# Changing a minibinder against an Aha1-like domain

The starting design is a helical minibinder of 74 residues that rests mainly on its second helix. Its target is an Activator of Hsp90 ATPase homologue 1/2-like C-terminal domain-containing protein from Actinomycetes, or possibly one domain of it. All structures and outcomes here are computed predictions, and real binding may differ.

Target sequence: MPLDPIVCETVVPVTPTQAFVGFTAQMGEWWDPMLSPDPATYSSIEIDPQGDVATVHEGGERYVWGRVTTWEPLGHYGQEFWLGHEQAQPTQLDVTFTDAGPGTTVRLEHGGWADGSEEVRARYTHWDAMLARFAAHVS

Starting design: DEELERMFREIERLLEELREAEPSQLKLDFDAYFTLLAIYFKEKERRGYPVDIERFRRLLNEGKRIKKEAEERQ

A model of the two together, with the target as the first chain:
Amino acid sequence: MPLDPIVCETVVPVTPTQAFVGFTAQMGEWWDPMLSPDPATYSSIEIDPQGDVATVHEGGERYVWGRVTTWEPLGHYGQEFWLGHEQAQPTQLDVTFTDAGPGTTVRLEHGGWADGSEEVRARYTHWDAMLARFAAHVS
Amino acid sequence: DEELERMFREIERLLEELREAEPSQLKLDFDAYFTLLAIYFKEKERRGYPVDIERFRRLLNEGKRIKKEAEERQ
């Protein structure tokens, strides 16, 4: 049986446009540098809507850890995800942005877990904290 | 095209907010404006509509002008 996605959700006090842009174009500003290949040199994250997702480090060095699979402004951002595991076994990160009246519901789903991935999946315990960093950034 | 019209109204709304923007949200608001502006004009091209290059340039330059003025106030 396939493993269920990890699901986290928050409501932010901004429009879906602002939430989408804050999550994607500004990802490097709220991303926890400790969750990068080299925290000491971490600078930013670059997202190519037609290609790769990478951390950028001092000297311009890039580490590719994802690939955009869905670019549907302003409601859905999706990418293959392999930061913390091998690219040959990518997982899938999907983020949706839904108008919630005075704000926007941002739902993050980290799925695509292959059979036998229980131990790897169990390591991803900090998406709530990451989504909280995002929420503080746009609030 | 109703979707494109909603996007353009959002661009206009963002531009007006930028003229009155509070410093705490300035970067996100400018990034939202420029990102949506690019999305709108790329989508018009993809759907086969005429693309008004002069309108694109005017909106781009107005956003840049407002951004420069806002940075000078800080």

Along helix 2, binder Ala32 and Thr35 lie against target Val21, Leu36 against target Leu74, and Ile39 against target Pro73. Binder Leu28 nestles among target Gln18, Gln26 and Val138. Nearby, binder Asp29 and Asp31 hydrogen-bond to target Gln18 and Gln26 respectively, and binder Lys27 forms a salt bridge with target Glu29. From helix 1, binder Glu10 hydrogen-bonds to target Thr17.

Each mutant is made from, and compared with, the best design so far, called the parent. Changes are always in the binder.

## 1. Ile39→Ser

With Ile39→Ser, the mutant is expected to be a much stronger binder. Isoleucine leans on target Pro73, whereas serine hydrogen-bonds to target Trp71. Binder Met7 also gains contact with target Pro73 and Leu74, although binder Glu3 now lies near the like charge of target Glu72. The smaller, polar side chain may let helix 1 settle closer. This mutant becomes the parent.

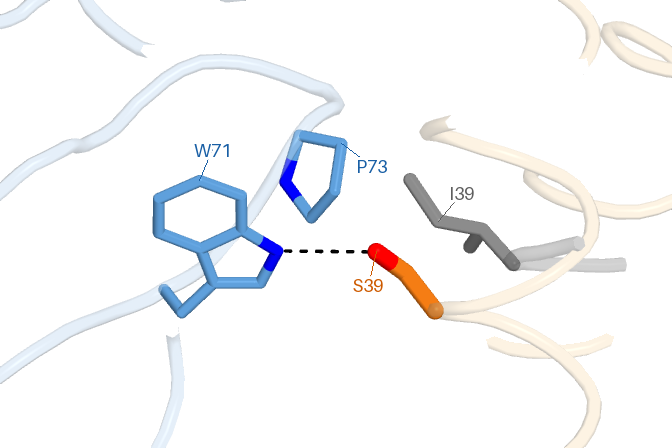
Ile39→Ser beside target Trp71 and Pro73, with the old side chain gray, the new one orange and target residues blue. Only one of the repeated predictions is pictured each time, with dashes for its possible hydrogen bonds; the text counts only contacts that most of the models share.

## 2. Glu10→Gly

Glu10→Gly, in helix 1, is predicted to be damaging. Glutamate rests against target Thr17, but glycine keeps no lasting contact, and binder Met7 loses its hold on target Pro73. The missing side chain is a likely cause, and glycine's flexibility may also loosen the helix. The parent keeps Glu10.

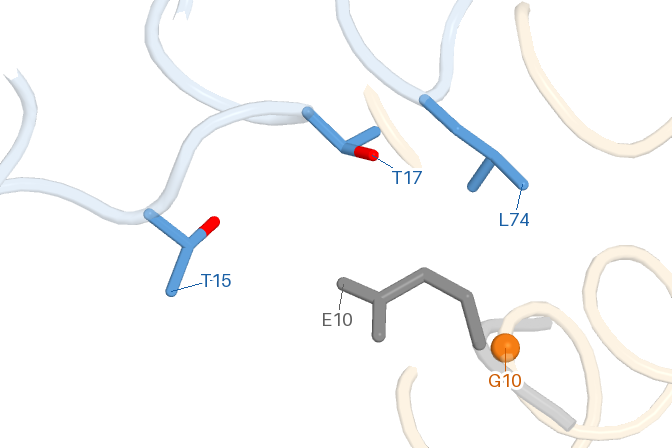
Glu10→Gly with target Thr15, Thr17 and Leu74.

## 3. Asp31→Gln

After Asp31→Gln in helix 2, the modelled interaction gets much weaker. Aspartate hydrogen-bonds to target Gln26 while sitting near the negative charge of target Glu29. Glutamine would remove that repulsion, yet the mutant cannot be placed reliably on the target. The short aspartate may offer a bonding geometry that outweighs its awkward charge, and it stays.

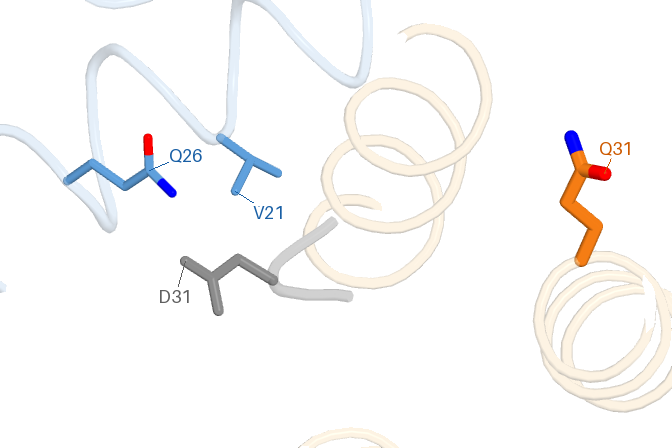
Asp31→Gln laid onto the parent's pose, with target Val21 and Gln26.

## 4. Arg6→Leu

Arg6→Leu is predicted to be tolerated, with no clear gain. In helix 1, arginine lies against target Leu74, while leucine only grazes it. This contact seems to contribute little, and a hydrophobic replacement does not automatically pack better. The parent is unchanged.

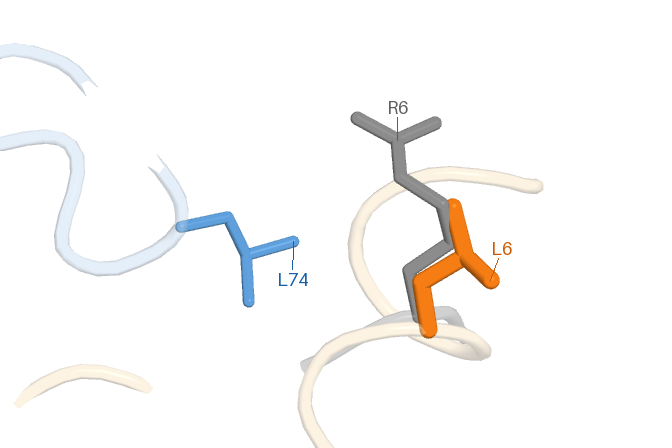
Arg6→Leu next to target Leu74.

## 5. Ala32→Glu and Ser39→Met

Together, Ala32→Glu and Ser39→Met are expected to give a much weaker binder. In the parent's helix 2, Ala32 touches target Val21 and Ser39 bonds to target Trp71; the mutant has no dependable binding position. Glutamate may press a charge against a nonpolar surface, while methionine adds bulk and removes the hydroxyl. Either could be responsible, and neither is kept.

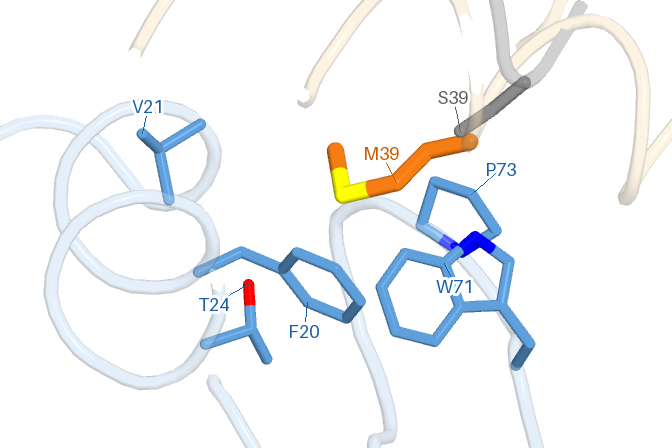
Ser39→Met among target Phe20, Val21, Thr24, Trp71 and Pro73.

## 6. Arg6→Ala and Glu10→Lys

The pair Arg6→Ala and Glu10→Lys is predicted to be severely damaging. Position 6 loses target Leu74, and position 10 shifts from target Thr17 to Leu74, while binder Leu36 picks up target Thr17. Since position 6 has already accepted leucine, the charge reversal at 10 is the likelier cause, though this mutant cannot separate the two. Both are discarded.

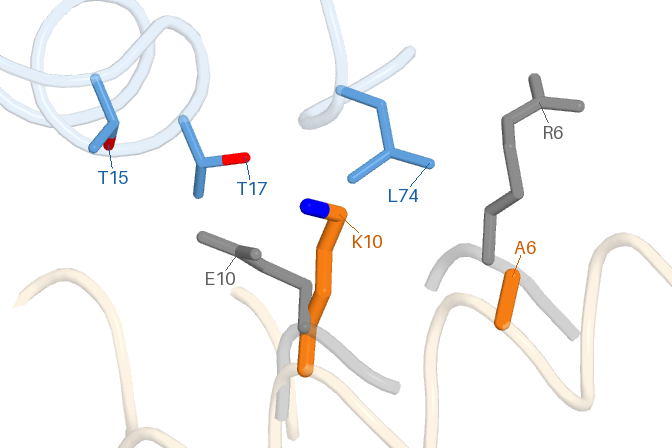
Arg6→Ala and Glu10→Lys with target Thr15, Thr17 and Leu74.

## 7. Arg13→Glu

Arg13→Glu, in helix 1, leaves the modelled interaction about the same. Arginine only brushes target Thr15, and glutamate has no persistent partner. Binder Glu10 gains a hydrogen bond to target Thr17, and binder Glu3 is no longer close to target Glu72, but these apparent benefits bring no net gain. Arg13 remains.

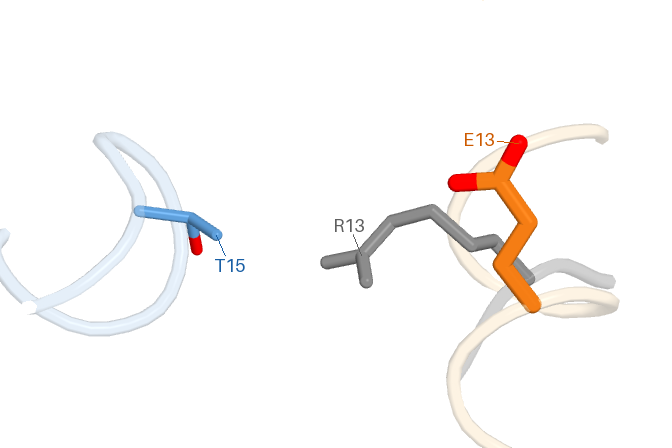
Arg13→Glu near target Thr15.

## 8. Glu3→Met

The Glu3→Met mutant is expected to bind about as well as the parent. Near the start of helix 1, it replaces a negative charge close to target Glu72 with a side chain that skims target Leu74. The repulsion is probably mild, perhaps because water screens it. The change is not carried forward.

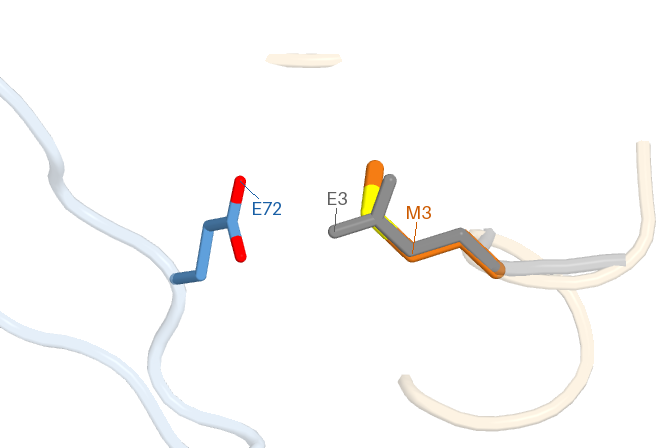
Glu3→Met near target Glu72.

## 9. Leu28→Glu and Lys42→Ser

With Leu28→Glu and Lys42→Ser, both in helix 2, the modelled interaction gets far weaker. The parent's Leu28 fits against target Gln18, Val21 and Val138, and its Lys42 lies along target Gln50. No convincing complex emerges for the mutant. A carboxylate between valines is plausibly costly, but the loss of lysine may contribute too. The parent stands.

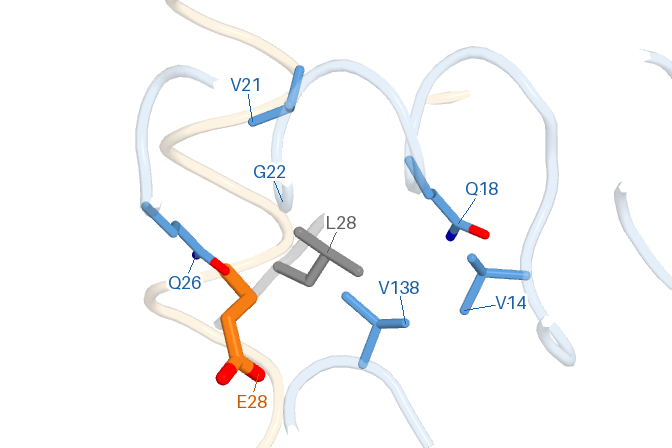
Leu28→Glu laid onto the parent's pose, with target Val14, Gln18, Val21, Gly22, Gln26 and Val138.

## 10. Glu3→Thr

Glu3→Thr is predicted to be tolerated, without an advantage. Like methionine, threonine removes the charge near target Glu72 and makes only glancing contact with target Leu74. That such different side chains fare alike suggests position 3 is peripheral. The parent again stays as it is.

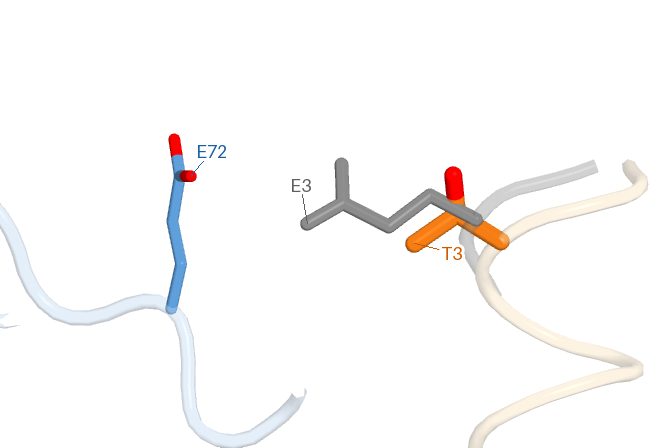
Glu3→Thr near target Glu72.

## 11. Glu3→Thr and Leu36→Met

Combining Glu3→Thr with Leu36→Met is predicted to be advantageous. Thr3 behaves as before, but where the parent's Leu36 meets only target Pro73, methionine spans target Thr17, Pro73 and Leu74. On helix 1, binder Glu10 and Glu17 gain hydrogen bonds to target Thr17 and Gln18 respectively, and binder Arg13 settles against target Thr15, although binder Met7 leaves target Pro73.

Because Glu3→Thr alone is neutral, the gain probably comes from methionine, whose longer, flexible chain can follow this surface. Both changes pass into the new parent.

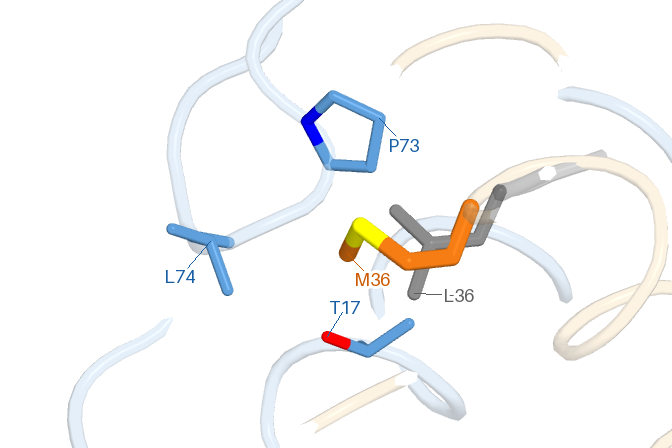
Leu36→Met with target Thr17, Pro73 and Leu74.

## 12. Thr35→Val

Thr35→Val, in helix 2, makes little difference to the modelled interaction. Threonine touches target Val21, Trp71 and Pro73, while the similarly shaped valine keeps only Val21. Binder Leu28 gains target Val138, and some helix 1 contacts lapse, including the bond from binder Glu17 to target Gln18. The hydroxyl appears dispensable, but the parent retains Thr35.

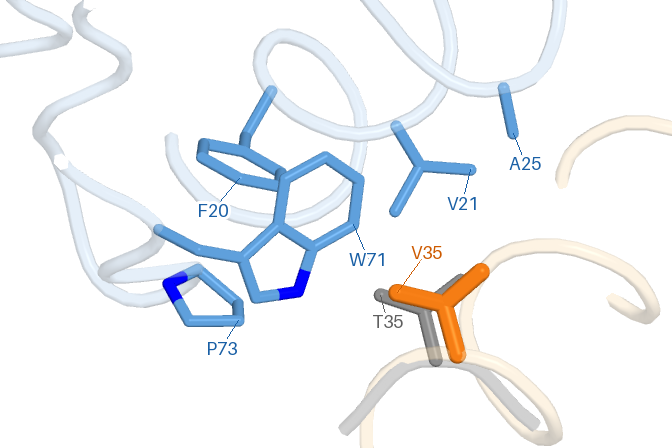
Thr35→Val among target Phe20, Val21, Ala25, Trp71 and Pro73.

## 13. Arg6→Asn

With Arg6→Asn, the design is expected to be neither a stronger nor a weaker binder. Asparagine hardly reaches target Leu74, on which arginine rests. A polar and a nonpolar replacement have now each loosened this contact at no evident cost, suggesting a minor role. The change is not adopted.

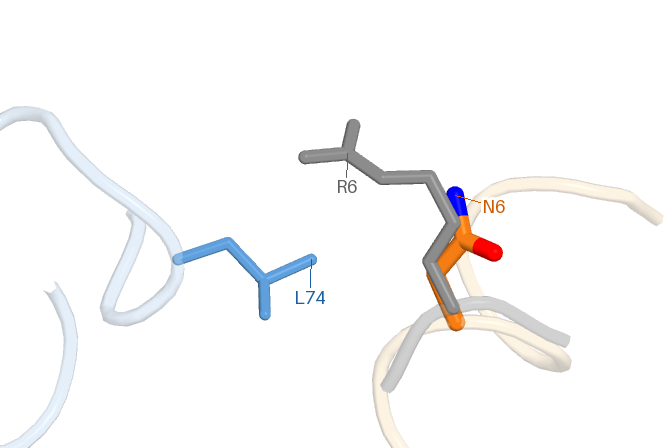
Arg6→Asn next to target Leu74.

## 14. Asn61→Glu and Lys64→Glu

Asn61→Glu and Lys64→Glu together are predicted to be highly damaging. Both sit in helix 3, and neither original residue has a steady partner on the target, so the contacts do not explain why the mutant lacks a reliable placement. The added negative charge might disturb the binder's fold or repel the acidic target. Both changes are dropped.

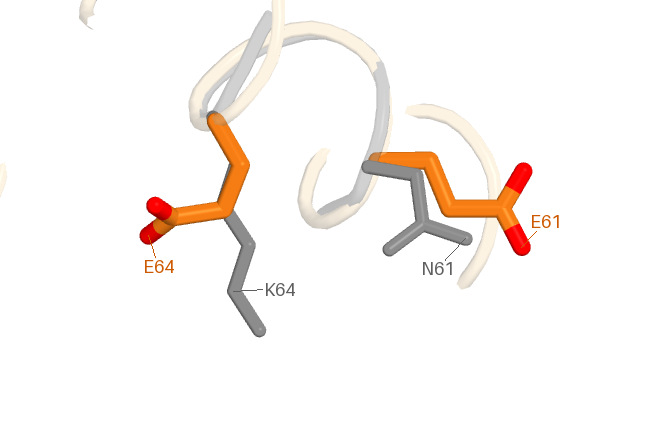
Asn61→Glu and Lys64→Glu laid onto the parent's pose, with no target residue close enough to draw.

## 15. Glu10→Gln

The Glu10→Gln mutant is expected to be a far weaker binder. Glutamine still touches target Thr17 but loses the hydrogen bond to it, along with contact with target Leu74. The bonds from binder Arg13 to target Thr15 and from binder Ser39 to target Trp71 also vanish. New packing by binder Leu14 and Ala32 against target Thr17 does not compensate. As glutamine is nearly the same size, the carboxylate itself may help seat the binder. Glu10 stays.

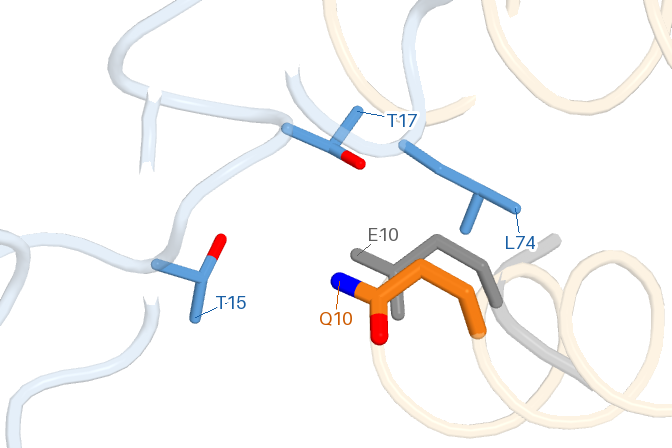
Glu10→Gln with target Thr15, Thr17 and Leu74.

## 16. Arg6→His and Lys27→Thr

When Arg6→His accompanies Lys27→Thr, the modelled interaction gets much weaker. In the parent, Arg6 meets target Leu74 and Lys27 pairs with target Glu29; how the mutant would sit is uncertain. Threonine cannot form that salt bridge, and position 6 has accepted other residues, so suspicion falls on position 27, though neither change is tested alone. The parent is retained.

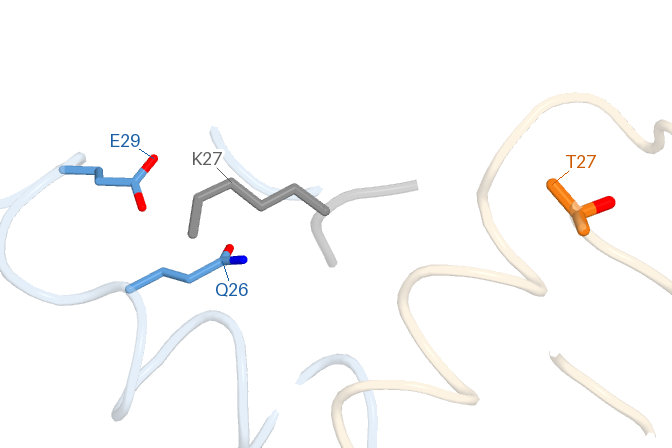
Lys27→Thr laid onto the parent's pose, with target Gln26 and Glu29.

## 17. Met36→Leu and Lys42→Ser

Met36→Leu with Lys42→Ser is expected to give a weaker binder. Leucine keeps target Pro73 but gives up target Thr17 and Leu74, and binder Glu10 and Arg13 lose their hydrogen bonds to the target. Serine bonds to target Gln50, which lysine only brushes in this parent. The result fits a benefit from methionine's reach, although serine's own effect is not isolated. Neither change is kept.

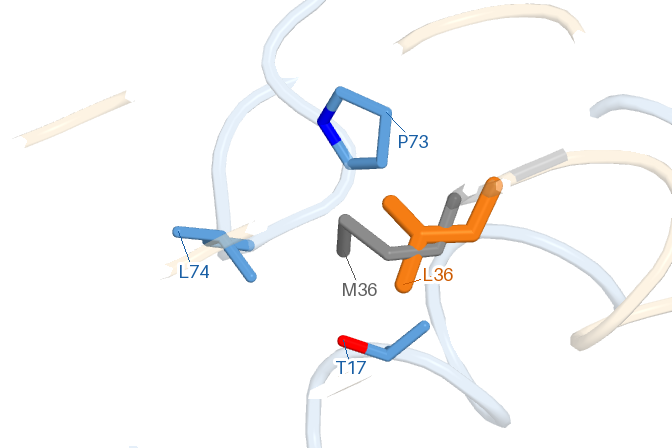
Met36→Leu with target Thr17, Pro73 and Leu74.

## The final design and what the target wants

The best design is mutant 11, which carries Glu3→Thr, Leu36→Met and Ile39→Ser. It is expected to be a much stronger binder than the starting design, and its interface is predicted with confidence.

Final sequence: DETLERMFREIERLLEELREAEPSQLKLDFDAYFTMLASYFKEKERRGYPVDIERFRRLLNEGKRIKKEAEERQ

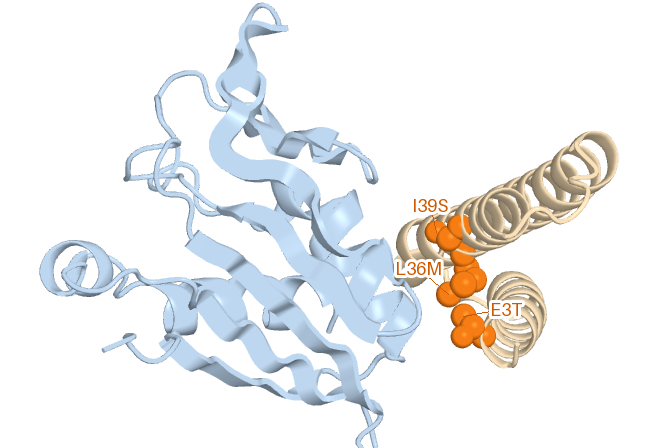
The whole final complex, with the target pale blue, the binder pale orange and side chains that differ from the start as orange spheres.

The predictions favor a binder whose second helix covers target Val21, Trp71, Pro73 and Leu74. The clearest preference is for serine, a small hydrogen-bonding side chain, at binder position 39 facing target Trp71. A long, flexible methionine appears to suit position 36, bridging target Thr17 and the Pro73–Leu74 loop. The predictions also favor glutamate at binder position 10, beside target Thr17, and aspartate at 31, beside target Gln26; even glutamine is a poor substitute for either.

Paired changes suggest, less firmly, keeping a positive charge at binder position 27 opposite target Glu29, a hydrophobic side chain at 28 and a small nonpolar one at 32. Binder positions 3, 6, 13 and 35 tolerate the single changes tried. The predictions argue against losing the carboxylates at 10 and 31 and, more tentatively, against bulk at 39, acidic residues facing target Val21, and extra negative charge on helix 3.